User: The target is a GIY-YIG nuclease family protein, and the binder is a nanobody.

Target sequence: MVYYVYILQCSDNSLYTGITTDLKRRISEHNHSEKGAKYTKIRRPVRLVYNEEHTDRSSASKREYEIKKLSRSEKLKIIKRRVDEI

Starting nanobody: EVQLVESGGGVVQPGGSLRLSCAASGFTLSSNIMYWYRQAAGIERELIASIFPNGSTAYVDSVKGRFTISRDNSENTMYLQMNSLRAEDTGLYYCAAQRIGRRGSFTFYWGQGTLVTVSS

Structure prediction before any mutation:
Amino acid sequence: MVYYVYILQCSDNSLYTGITTDLKRRISEHNHSEKGAKYTKIRRPVRLVYNEEHTDRSSASKREYEIKKLSRSEKLKIIKRRVDEI
Amino acid sequence: EVQLVESGGGVVQPGGSLRLSCAASGFTLSSNIMYWYRQAAGIERELIASIFPNGSTAYVDSVKGRFTISRDNSENTMYLQMNSLRAEDTGLYYCAAQRIGRRGSFTFYWGQGTLVTVSS
């Protein structure tokens, strides 16, 4: 099963990090559903700006924790690096 | 090749209305997440509205009740109806598309923009 660690850019330009197994479903929930996160519900619309794959939940959770601790500048660097690689 | 072309920008008085169009080619507009952004001079682009394939919409608070995003699938075109325009709505308006593929791959496409000026 694939776990995605992802970053959203919110309407106030802040960044939100999460984990999901289904990117399309989760992004829709953040934008339109009561199942969205408290943080993103008041900062809609939001869009996907980064994701990475993990083969298990444990590695995804560790990576999510690492990303959440990064400064905005550090998060922007990983977002830019992903764009450059693709 | 994917292209997005905006039109309908212009000069309008405060309180006026404009309807922007975003014509898409190279992909089916209704199968992708579509966005409107705007950019005032000296400011980062602001995401102001989105429409999902299922028709669900979201708006930033500053435009709620005044702007309406819609689409015409037979014309492969998205619209932004802007009512009750204010000076602070002045800027370059962009449409954008996000295609999310298998295994989380995604691509983001931008139009070239259409200028909206709200002047007294």
């Amino acid at each position: 099963m694939v776990y995605y660690v992802y970053i959203l850019q919110c309407s106030d330009n802040s960044l939100y990090t999460g984990i999901t197994t289904d990117l399309k479903r989760r992004i829709s929930e953040h934008n339109h559903s009561e199942k969205g996160a408290k943080y993103t519900k008041i900062r809609r619309p939001v869009r996907l700006v980064y994701n990475e794959e993990h083969t298990d939940r444990s590695s995804a959770s560790k990576r999510e924790y690492e990303i959440k601790k990064l400064s905005r500048s550090e998060k922007l660097k990983i977002i830019k690096r992903r764009v450059d690689e693709i | 090749e994917v292209q997005l072309v905006e039109s309908g920008g212009g000069v309008v008085q405060p309180g006026g209305s404009l309807r922007l169009s975003c014509a898409a080619s190279g992909f089916t507009l209704s199968s992708n997440i579509m966005y409107w952004y705007r950019q005032a001079a000296g400011i980062e682009r602001e995401l102001i509205a989105s429409i999902f394939p299922n028709g669900s919409t979201a708006y930033v608070d500053s435009v709620k009740g005044r702007f309406t995003i819609s689409r015409d699938n037979s014309e492969n075109t998205m619209y932004l109806q802007m009512n009750s325009l204010r000076a602070e709505d002045t800027g370059l308006y962009y449409c954008a598309a996000q295609r999310i593929g298998r295994r989380g791959s995604f691509t983001f496409y931008w139009g070239q923009g259409t200028l909206v000026t709200v002047s007294s």

Where is the site?

Reply: It spans a target helix from L23 to H32, a loop around P45 and strand residues from V46 to E53. Numbering runs sequentially along each chain, with no antibody scheme. All structures and outcomes here are computed rather than measured. Each mutant is made from the best design so far, the template, and compared with it.

User: With A58S, would the binder hold the target more firmly?

Reply: No, the predicted hold is about the same. Either small side chain at this CDR2 position rests against target P45, and the hydroxyl adds no contact.

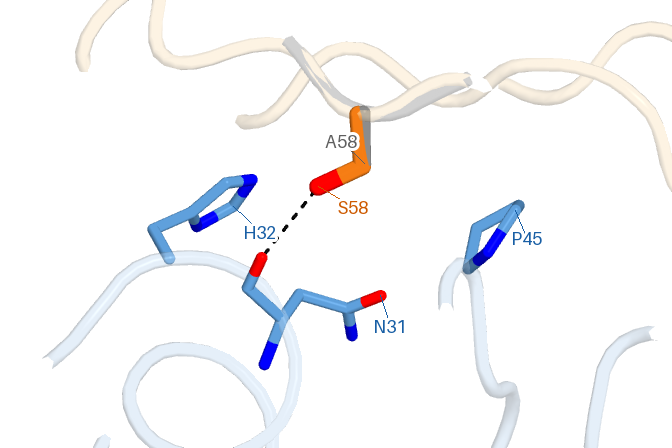
A58S near target N31, H32 and P45, with the old side chain gray, the new one orange and target residues blue. Here and below, any dashes link polar atoms that lie close in one sampled model; the text counts only contacts that most of the models share.

User: How does F52S change binding?

Reply: It leaves predicted binding about as is. The CDR2 ring covers target I27, S28, N31 and H32, while serine reaches only H32. New contacts may compensate: binder I33 meets target I27, and binder S31 and Y35 hydrogen-bond to target K24 and V46. The template stays.

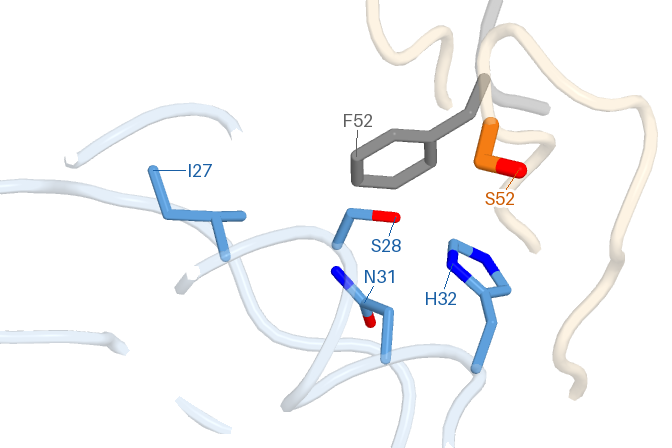
F52S beside target I27, S28, N31 and H32.

User: Would S56V disrupt binding?

Reply: Yes, predicted binding weakens. Both residues at this CDR2 position touch target H32, and binder F106 even gains contact with target N51, so the contacts don't explain the loss.

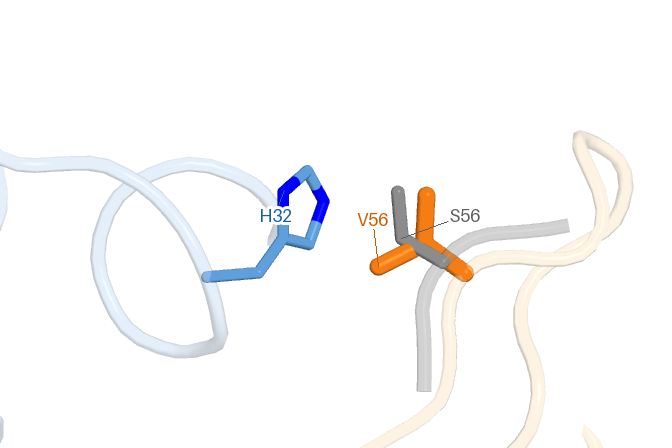
S56V beside target H32.

User: Does S56E make the binder less effective?

Reply: No, it is predicted to be more effective, and this mutant becomes the template. Glutamate lies against target H32 as serine does. A long polar side chain may suit histidine better than short serine or branched, nonpolar valine.

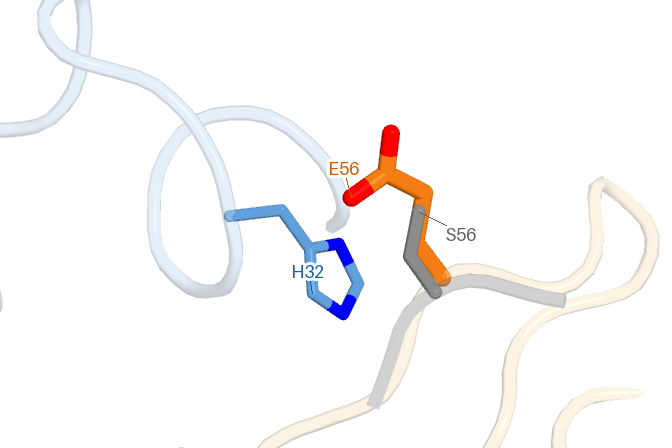
S56E beside target H32.

User: Is R102L bad news for binding?

Reply: Neither good nor bad, by prediction. Neither arginine nor leucine at this CDR3 position keeps steady contact with the target, and the template is unchanged.

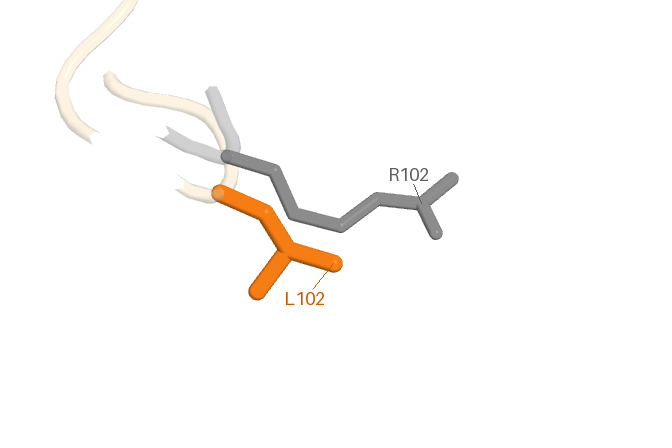
R102L, with no target residue close enough to draw.

User: Would I100F with F108W give a firmer hold?

Reply: No, a looser one is predicted. In CDR3, I100 nestles against target K24 and L48. Phenylalanine also reaches L23 and I27, but loses the backbone hydrogen bond to K24. Either ring at binder position 108 leans on target R47. Extra bulk may shift the loop, though neither swap is isolated.

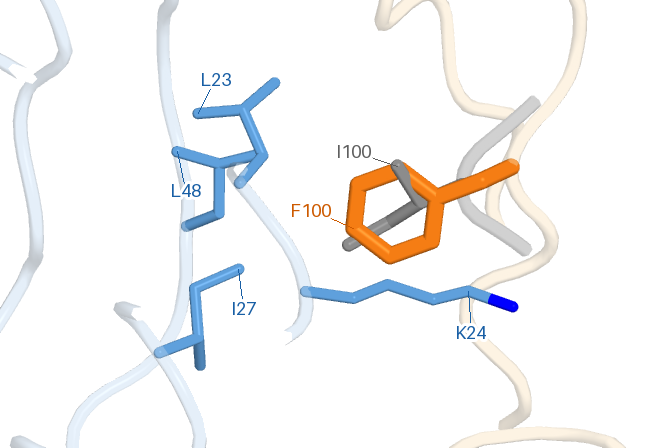
I100F among target L23, K24, I27 and L48.

User: Briefly, what do R103W and G104T do together?

Reply: They severely erode predicted binding. In the template's CDR3, R103 forms a salt bridge with target E53, and the G104 backbone hydrogen-bonds to target N51 and R82. The mutant cannot be placed reliably, so lost charge and crowding are only possible causes.

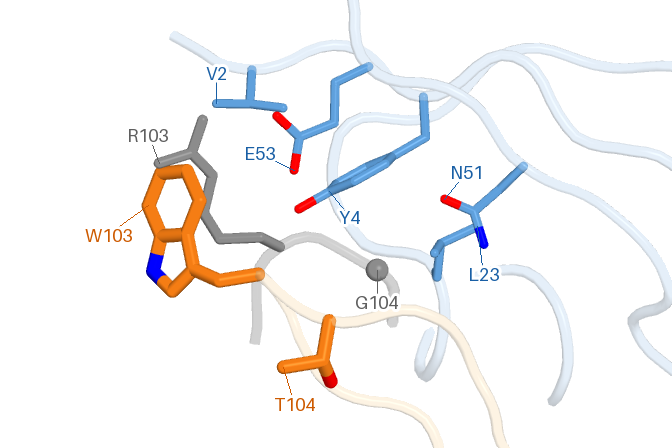
R103W and G104T laid onto the template's pose, near target Y4, N51 and E53.

User: Would Y59A disrupt binding?

Reply: No, modelled binding looks undisturbed. This CDR2 position only grazes target R44 and P45 with either residue, so the ring seems to add little. The template keeps tyrosine.

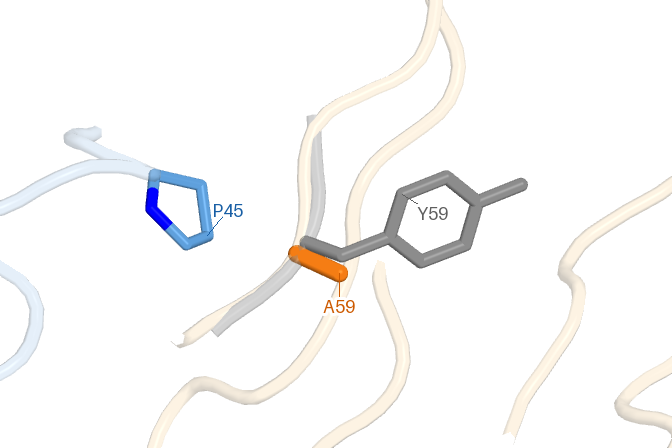
Y59A near target P45.

User: Does G104K render the binder less effective?

Reply: Yes, less effective in the prediction. Glycine's backbone bonds to target N51 and R82 disappear, and lysine merely brushes E53 and R82. Binder I100 also loses its bond to target K24. Glycine may permit a loop shape that a side chain disturbs.

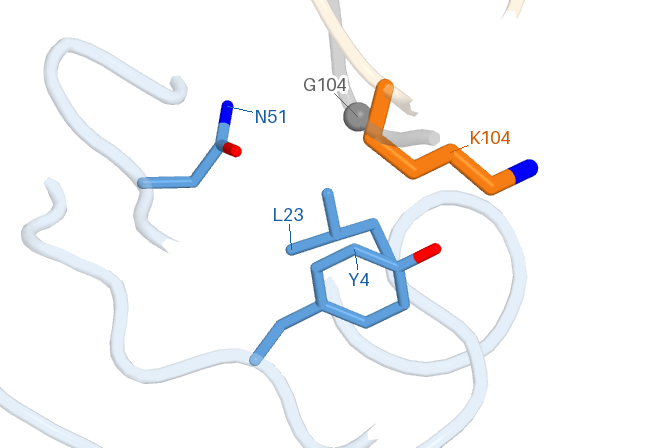
G104K near target Y4, L23 and N51.

User: Is F52S with F106V bad news?

Reply: Yes, predicted binding falls. Serine again keeps only target H32. In CDR3, F106 spans target L48, V49, Y50 and R82, whereas valine reaches just L48. Binder I33, E56 and Q98 gain contacts, but the hydrogen bond to target K24 and salt bridge to E53 go. Removing both rings probably sacrifices too much packing, though their shares are unclear.

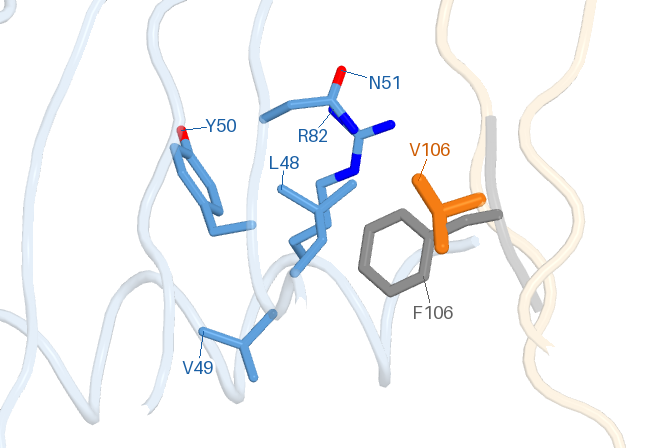
F106V near target L48, V49, Y50, N51 and R82.

User: With A58S and R102L together, would the hold be firmer?

Reply: Yes, it is predicted to be firmer, and both swaps join E56 in the template. S58 keeps alanine's contact with target P45 and adds a hydrogen bond to the target's N31 backbone. Binder position 102 still has no lasting contact. Neither swap helps alone on its earlier template, so the gain cannot be assigned to just one.

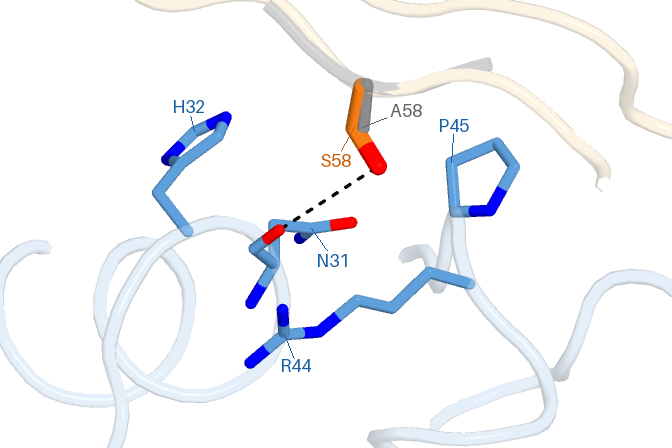
A58S near target N31, H32, R44 and P45.

User: How do F52Y and I100Q change binding?

Reply: They sharply erode predicted binding. In the template, F52 lies along the target helix, and I100 sits against target L23, K24 and L48. Both swaps add polarity, which may suit these partly nonpolar surfaces poorly, but the mutant has no dependable modelled placement to check.

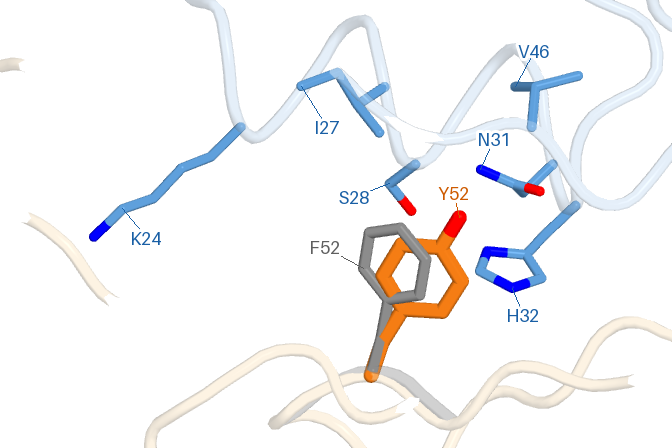
F52Y laid onto the template's pose, near target I27, S28, N31 and H32.

User: Would F52S alone disrupt binding on the current template?

Reply: Yes, predicted binding is badly disrupted. Serine gives up target I27, S28 and N31. Although binder E56 gains a backbone bond to target H32, binder S58 leaves target P45 and binder I100 loses its bond to target K24. The starting design tolerates this swap, perhaps through compensating contacts that don't appear here.

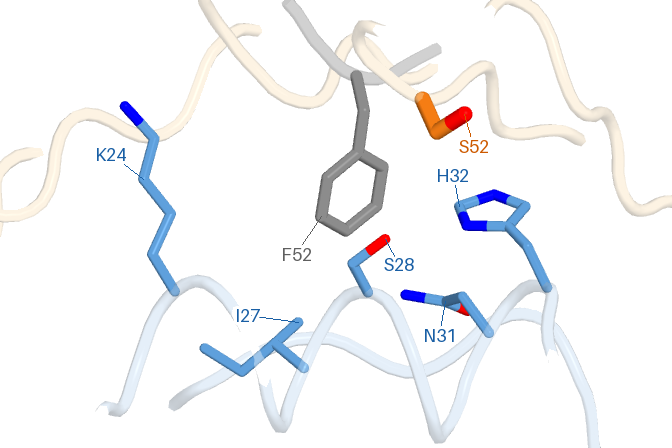
F52S near target K24, I27, S28, N31 and H32.

User: Does N32Y make the binder less effective?

Reply: No, it is predicted to be far more effective, making this the new template. Neither residue at this CDR1 position steadily touches the target. Elsewhere, framework Y37 gains a hydrogen bond to target Q9, while binder F106 leaves target Y50. Tyrosine might reshape or steady the binder's loops, but the contacts don't explain so large a gain.

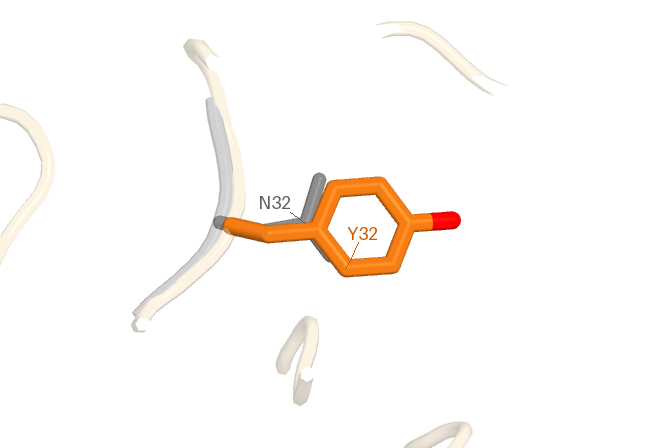
N32Y, with no target residue close enough to draw.

User: Is R103W by itself bad news?

Reply: Yes, very bad news for predicted binding. Arginine's salt bridge with target E53 vanishes, and tryptophan only skims N51 and E53. Binder V60 also loses target S11. A neutral ring apparently cannot replace the charge pair.

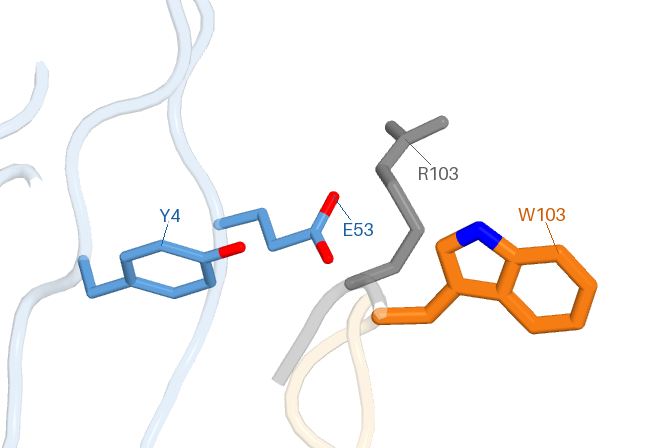
R103W near target Y4 and E53.

User: Would E56G give a firmer hold?

Reply: No, a far weaker one is predicted. Glutamate rests on target H32 and hydrogen-bonds to it, while glycine hardly reaches it. Binder S58 gains contacts with target N31, but framework Y37 loses its bond to target Q9, and framework E44 and R45 lose contacts with target N13. This suggests the whole binder shifts.

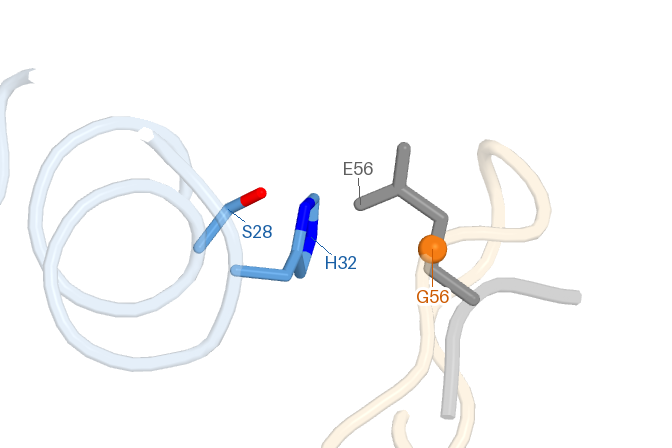
E56G near target S28 and H32.

User: Which design is best overall?

Reply: The template carrying N32Y, S56E, A58S and R102L, which is predicted to bind far better than the start and has a confidently modelled interface.

Final sequence: EVQLVESGGGVVQPGGSLRLSCAASGFTLSSYIMYWYRQAAGIERELIASIFPNGETSYVDSVKGRFTISRDNSENTMYLQMNSLRAEDTGLYYCAAQRIGLRGSFTFYWGQGTLVTVSS

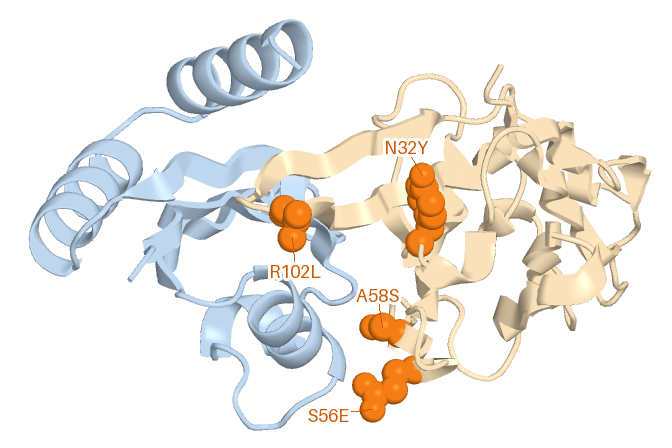
The final complex, target pale blue and binder pale orange, with side chains that differ from the start as orange spheres.

User: What does this target want from a binder?

Reply: Along the target helix, the predictions favor an aromatic F52 over target I27 to H32, a long polar E56 beside target H32, and an aliphatic I100 whose backbone bonds to target K24. Along the strand, they favor a positive R103 facing target E53, glycine at 104 bonding to target N51, and probably a ring at 106 over target L48 and V49.

Binder Y35, Y37 and F108 surround target R47, and binder E44 pairs with target R72, though none is tested alone. The predictions also favor binder Y32 despite its lack of steady contact, and S58 together with L102.

They disfavor valine or glycine at 56, tryptophan at 103, lysine at 104, and the paired swaps that make 100 bulkier or polar. They also favor keeping the ring at 52, since a loss that one template tolerates can be costly in another.